The target is a CheW-like domain-containing protein from unclassified Desulfurococcales, and the sequence shown may be a single domain of it. Its site takes in helices, strands and loops.

Target sequence: MSDKNSVQLITFKIGDNVYAVDIQSVREVVETKDIAKLPRENSYIEGIMNLRGRIVTLINLSEVLGIPTALENKKNSKYKVLISMNDNNRGAIGFIVDHVLGVLRVSKSDIEKPPLSSSGIVKGVVKSDKGLIVILDINRLISNLGLEGGSALEQ

Starting binder, a 79-residue minibinder: DEEDEDDMTPEERREYRKARFKSQFRSILVIEANLNPELFERLARAAPKAGPTTPEERFEEVLDDEWKLNEPFYEKFLD

The two are predicted to dock like this:
Amino acid sequence: MSDKNSVQLITFKIGDNVYAVDIQSVREVVETKDIAKLPRENSYIEGIMNLRGRIVTLINLSEVLGIPTALENKKNSKYKVLISMNDNNRGAIGFIVDHVLGVLRVSKSDIEKPPLSSSGIVKGVVKSDKGLIVILDINRLISNLGLEGGSALEQ
Amino acid sequence: DEEDEDDMTPEERREYRKARFKSQFRSILVIEANLNPELFERLARAAPKAGPTTPEERFEEVLDDEWKLNEPFYEKFLD
Repeated sequence: MSDKNSVQLITFKIGDNVYAVDIQSVREVVETKDIAKLPRENSYIEGIMNLRGRIVTLINLSEVLGIPTALENKKNSKYKVLISMNDNNRGAIGFIVDHVLGVLRVSKSDIEKPPLSSSGIVKGVVKSDKGLIVILDINRLISNLGLEGGSALEQ
Repeated sequence: DEEDEDDMTPEERREYRKARFKSQFRSILVIEANLNPELFERLARAAPKAGPTTPEERFEEVLDDEWKLNEPFYEKFLD
């Protein structure tokens, strides 16, 4: 059955809350312990990693969004990273999250735009059996941070 | 033993769900206030308040006002 009225979401946790992004905005999901940490000139840039020859800039999504995370005491855990489809000349961008929960298909009619969503980063919310899922636009987030085309690092 | 709704009365269950969903919608205000502080300041200016309070108290006041102003939207999620 063709279901052009649905979207597939990659769901994940940051802290106790569930978030999601459109699967079409994510190239792949990886886990790694091998990151090169960067000096803390940007609080949300955790570091970089080498993914099969590509340099990935790792963004701490909880820091960018200003929300609490459960990662602080997970010294021996791998980083869970959503690799963005957004490419630039300096390589790929990846978002660190607490846990990846999986893929969920939802009807577009079940997605509600919350009253507080004026930034464009929160695209909508949907109810699930695990509670509320907050849908984010990571491409717009990348633009707001000035990371497309490497512009944020030129300053 | 953390979220056993089966042991609750119908009214207790609804209040539990309401508190949980309000906490989840709280994260939306957190995100918007962090990424668009002018929006948060406009919401805080429009909200009634008794006087100067801590930033945390101002945030909770804005959240309560947004919940009350948009209760029909939020009530969709309690069933």

All structures and outcomes here come from computation, with nothing measured by experiment. Each trial is compared with the baseline, the best design so far. The starting binder cannot be placed reliably on the target.

## Trial 1

What follows from changing binder glutamate 32 to tryptophan, in helix 2, where no contacts can yet be assigned?

Result: Predicted binding is weaker, and the pose remains uncertain. The substitution is dropped.

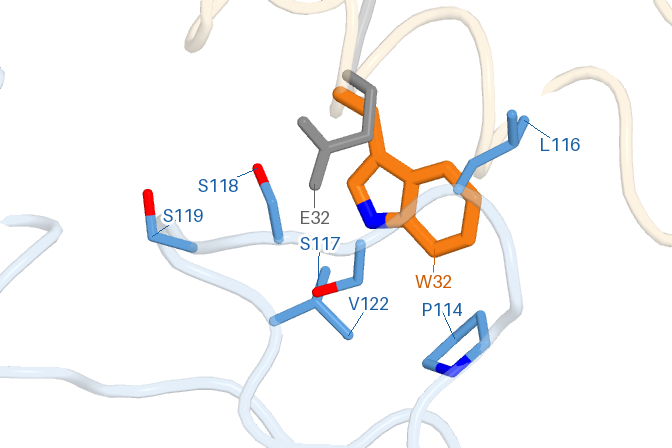
Glutamate 32 to tryptophan near target Pro114, Leu116 to Ser119 and Val122, with the old side chain gray, the new one orange and target residues blue. Dashes in these pictures mark polar contacts in a single prediction; some don't hold up in repeat predictions, and the text doesn't count them.

## Trial 2

How does glutamate 32 to leucine fare?

Result: This also weakens predicted binding without settling the pose, so the baseline stands.

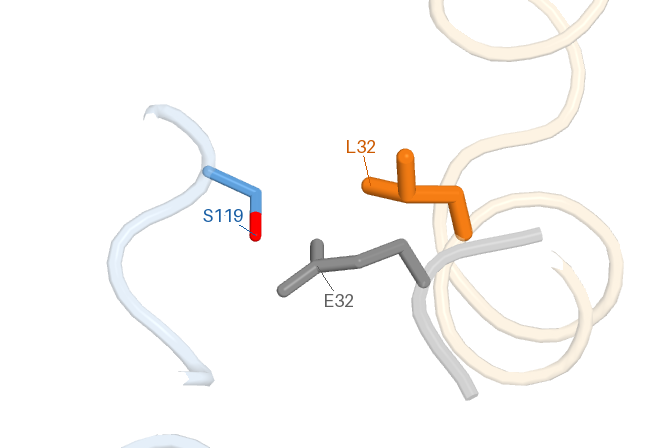
Glutamate 32 to leucine near target Ser119, with the old binder laid onto the new pose.

## Trial 3

And glutamate 32 to methionine?

Result: Predicted binding is again weaker, and Glu32 stays. All three replacements remove a carboxylate, which may matter, but no dependable pose is available to show why.

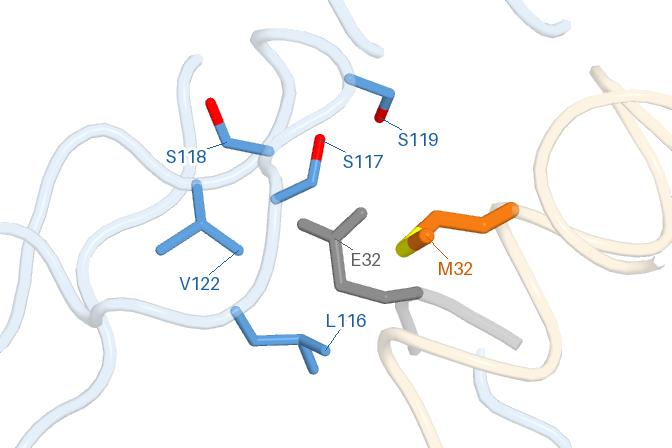
Glutamate 32 to methionine near target Leu116 to Ser119 and Val122.

## Trial 4

Binder Lys76, in helix 4, likewise has no assignable partners. What does lysine 76 to glutamate do?

Result: The charge reversal gives weaker predicted binding and is discarded. The still uncertain pose offers no explanation.

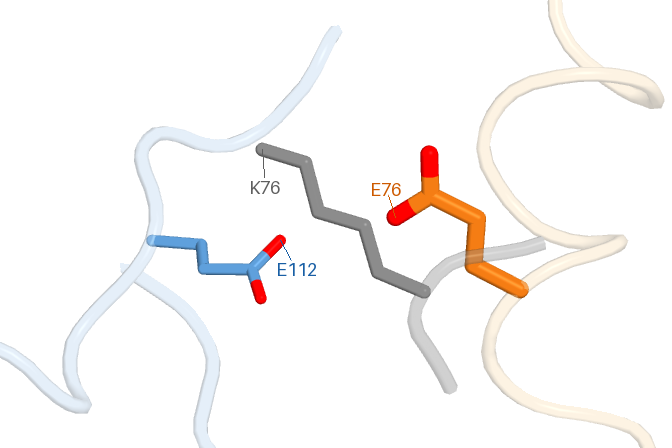
Lysine 76 to glutamate near target Glu112.

## Trial 5

What about leucine 35 to tyrosine, another helix 2 position without defined contacts?

Result: Predicted binding is far stronger, and this becomes the baseline. The binder now has a defined pose, in which Tyr35 hydrogen-bonds to the backbone of target Val64 and rests against Ile121, Leu141 and Asn144. Tyrosine probably anchors it by combining a broad nonpolar ring with a hydroxyl that leucine lacks.

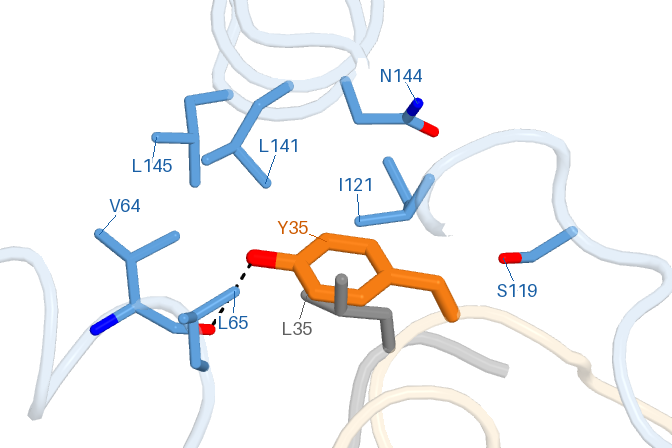
Leucine 35 to tyrosine among target Val64, Ile121, Leu141 and Asn144.

## Trial 6

Binder Ile31 touches target Leu65, Ile121 and Val122, while Phe77 touches Glu112, Val125, Val126 and Leu132. What comes of isoleucine 31 to valine with phenylalanine 77 to leucine?

Result: The pair is rejected, with weaker predicted binding. Val31 loses Val122, Leu77 loses Glu112 and Val126, and the salt bridge from binder Lys76 to target Glu112 disappears. Smaller side chains likely fill the interface less well, though either could be responsible.

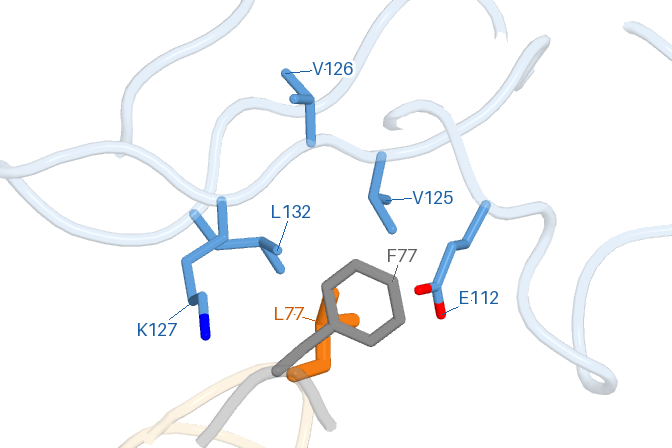
Phenylalanine 77 to leucine near target Glu112, Val125, Val126 and Leu132.

## Trial 7

In helix 2, Ser23 has no lasting target contact and Gln24 only grazes target Leu132. How do serine 23 to asparagine and glutamine 24 to valine perform together?

Result: Predicted binding becomes much stronger, and both join the baseline. Asn23 makes a backbone hydrogen bond with target Asn17, and Val24 settles against Leu132. Nearby, binder Phe21 gains Leu132, while Phe25 moves from Leu132 to Leu116. A nonpolar valine plausibly suits the target leucine better than glutamine does, but neither substitution is tested alone.

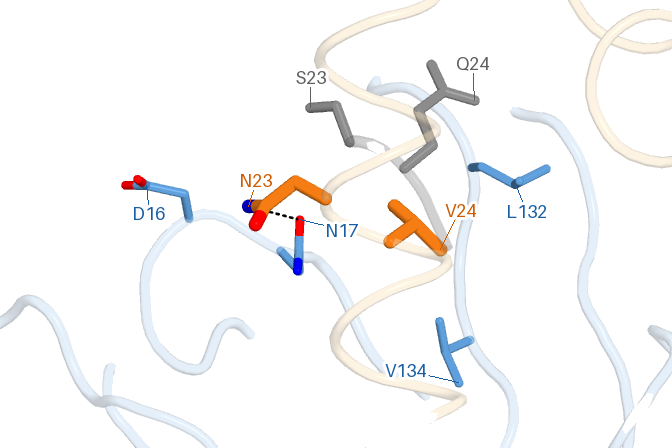
Glutamine 24 to valine and serine 23 to asparagine near target Asn17 and Leu132.

## Trial 8

Binder Ile31 now contacts target Leu65, Ile67, Ile121 and Val122. What happens with isoleucine 31 to lysine?

Result: Predicted binding is far weaker, and the binder no longer has a reliable pose. Burying a charge among four nonpolar side chains is the likely cost. Ile31 is retained.

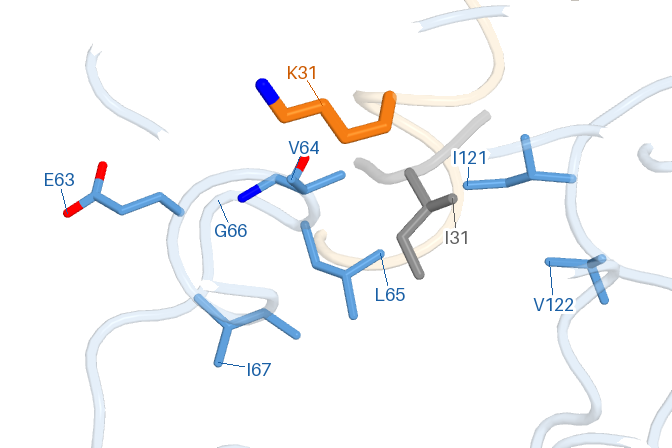
Isoleucine 31 to lysine near target Leu65, Ile67, Ile121 and Val122.

## Trial 9

Binder Val24 lies against target Leu132, and Asn36, in a loop, hydrogen-bonds to target Ser118. What is the effect of valine 24 to threonine with asparagine 36 to aspartate?

Result: Much weaker predicted binding rules the pair out. Asp36 keeps the Ser118 bond, and Thr24 keeps Leu132 while adding a hydrogen bond to Asn17. However, binder Ser27 loses its own bond to Asn17, and Ile28 loses target Pro114. A hydroxyl at position 24 may disturb the nonpolar fit, although this trial cannot separate the substitutions.

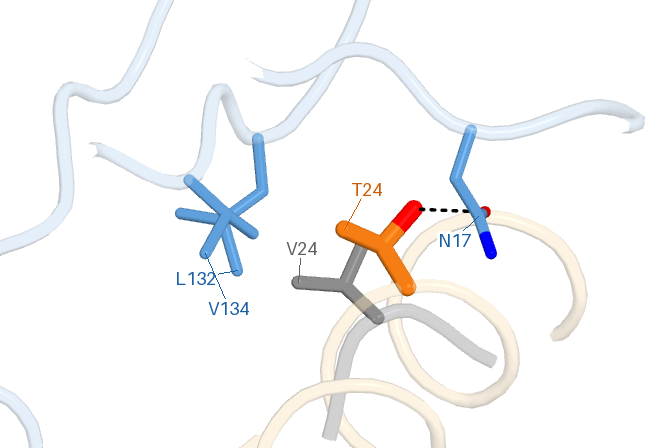
Valine 24 to threonine near target Asn17, Leu132 and Val134.

## Trial 10

Binder Asp7, in helix 1, makes no steady contact. In helix 4, Glu66 brushes target Leu116 and Asn70 touches Pro115. What do aspartate 7 to alanine, glutamate 66 to glutamine and asparagine 70 to histidine do together?

Result: Predicted binding is stronger, and all three are carried forward. Gln66 and His70 both lie against Leu116, as does binder Leu43, and His70 keeps Pro115. Ala7 has no steady partner. Better enclosure of Leu116 may outweigh lost contacts with target Ile67 and Val122, but no single substitution can be credited.

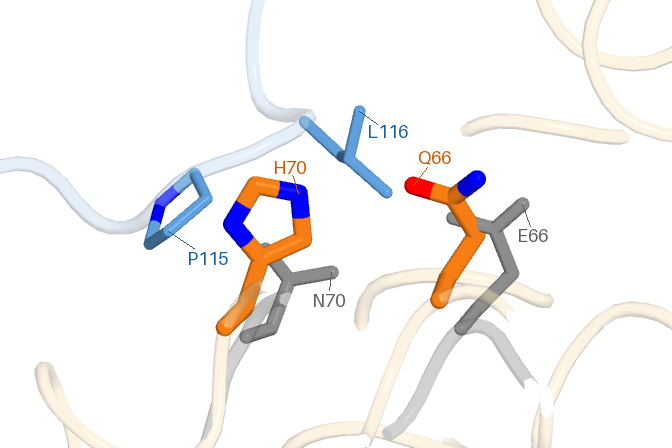
Asparagine 70 to histidine and glutamate 66 to glutamine beside target Pro115 and Leu116.

## Trial 11

In helix 2, Val30 touches target Gly66 and Ile67, and Asn34 hydrogen-bonds to the backbone of target Leu65. What follows from valine 30 to alanine with asparagine 34 to arginine?

Result: Predicted binding is about the same, so the baseline holds. Ala30 only skims Leu65 to Ile67, while Arg34 bonds to the backbone of Glu63 and Val64. A loss and a gain might cancel, or both changes might be neutral.

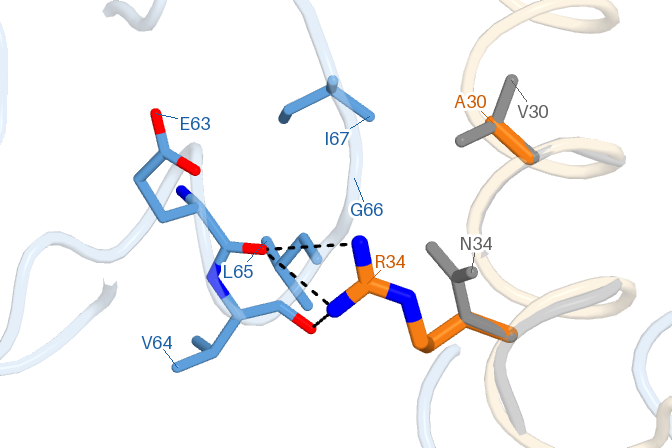
Asparagine 34 to arginine and valine 30 to alanine beside target Glu63 to Ile67.

## Trial 12

What does valine 30 to alanine do alone, at the contact with target Gly66 and Ile67?

Result: Predicted binding hardly moves, and Val30 stays. Alanine again makes only glancing contact, suggesting that this packing contributes little.

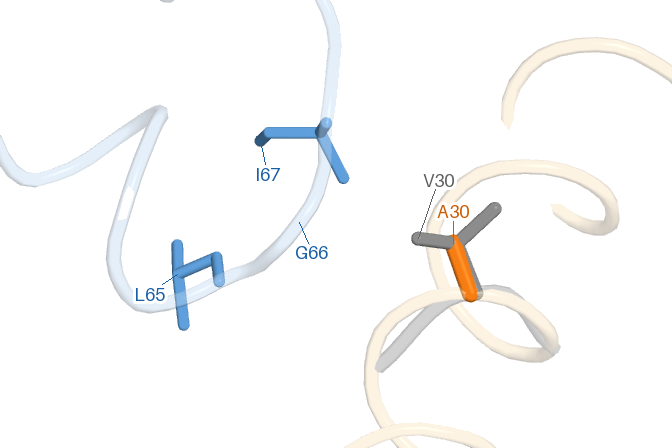
Valine 30 to alanine beside target Leu65, Gly66 and Ile67.

## Trial 13

And asparagine 34 to arginine alone, at the bond to target Leu65?

Result: Predicted binding is essentially unchanged, and Asn34 remains. Arginine bonds to the backbone of Glu63 and Val64 and leans on Val64, apparently an even exchange.

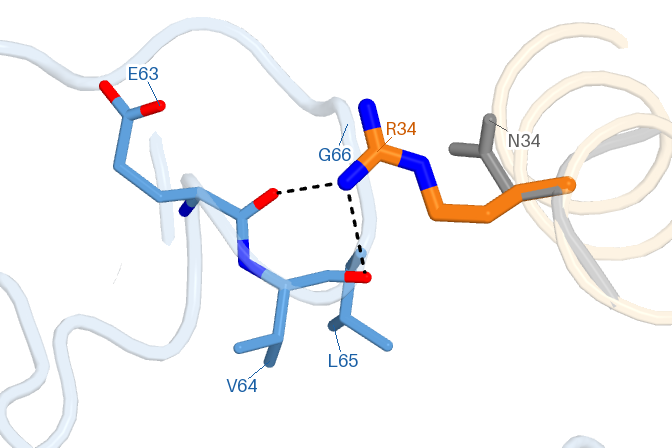
Asparagine 34 to arginine beside target Glu63 to Gly66.

## Trial 14

Binder Phe21 touches target Leu132, and Asn36 bonds to Ser118. How does phenylalanine 21 to leucine fare with asparagine 36 to aspartate?

Result: The baseline is kept, as predicted binding is similar. Both new residues preserve those contacts. Aspartate's tolerance here points to Thr24 as the likelier problem in trial 9, though the surrounding sequence differs.

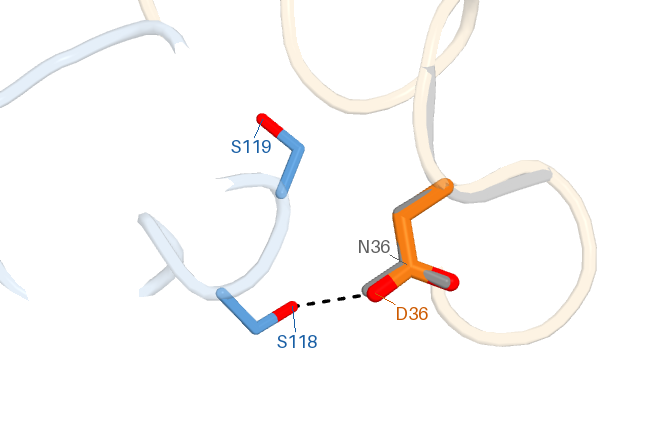
Asparagine 36 to aspartate near target Ser118 and Ser119.

## Trial 15

Binder Asn34 bonds to target Leu65, while Thr54, in a loop, has no regular partner. What about asparagine 34 to arginine with threonine 54 to serine?

Result: Neither is adopted, since predicted binding stays roughly level. Arg34 bonds to the Glu63 backbone and touches Leu65, while Ser54 gains no partner. Position 34 seems to accept either hydrogen-bond donor.

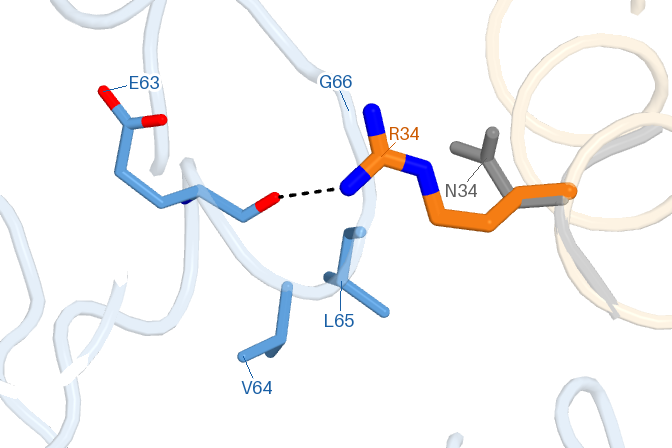
Asparagine 34 to arginine near target Glu63, Val64 and Leu65.

## Trial 16

Binder Ile28, in helix 2, sits against target Pro114, Val122 and Val134. What does isoleucine 28 to phenylalanine do?

Result: Predicted binding is far weaker, so Ile28 stays. The ring keeps those partners and adds Val125, but binder Asn23 loses target Asn17, Val30 loses Ile67 and Ile31 loses Val122. The extra bulk probably pushes the helix out of position.

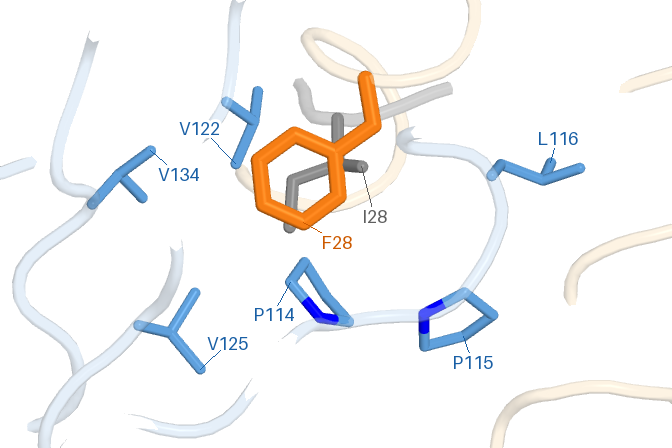
Isoleucine 28 to phenylalanine among target Pro114, Val122, Val125 and Val134.

## What the target wants

The best design comes from trial 10, with a confidently modelled interface and far stronger predicted binding than the start.

Final binder: DEEDEDAMTPEERREYRKARFKNVFRSILVIEANYNPELFERLARAAPKAGPTTPEERFEEVLDDQWKLHEPFYEKFLD

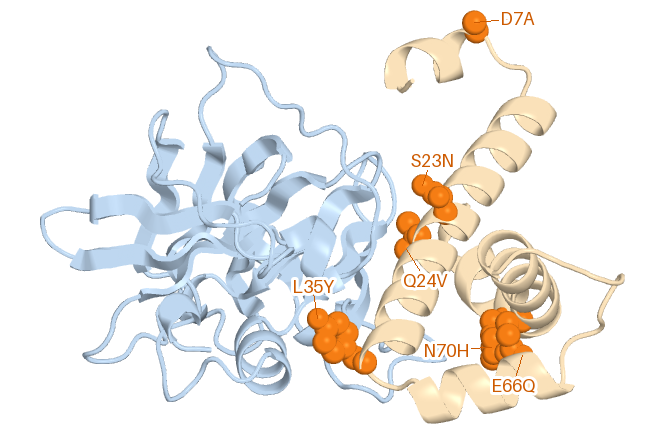
The final complex, with the target pale blue, the binder pale orange and side chains that differ from the start as orange spheres.

The predictions favor a closely fitted nonpolar face on binder helix 2: valine at 24 against target Leu132, isoleucine at 28 against Pro114, Val122 and Val134, and isoleucine at 31 against Leu65, Ile121 and Val122. Tyrosine at 35, offering both ring contacts and a hydrogen bond to the Val64 backbone, gives the clearest single gain.

On binder helix 4, they favor Gln66 and His70 around target Leu116, tested only as part of a group, and Phe77 against Val125 and Leu132. Two native charges are worth keeping: binder Glu32 hydrogen-bonds to target Ser118 and Ser119, and Lys76 pairs with Glu112. Binder positions 21, 30, 34, 36 and 54 tolerate the alternatives tried.

The predictions argue against a charge at 31, an aromatic ring at 28, nonpolar replacements at 32, an acid at 76, shrinking 31 and 77 together, and probably a hydroxyl at 24.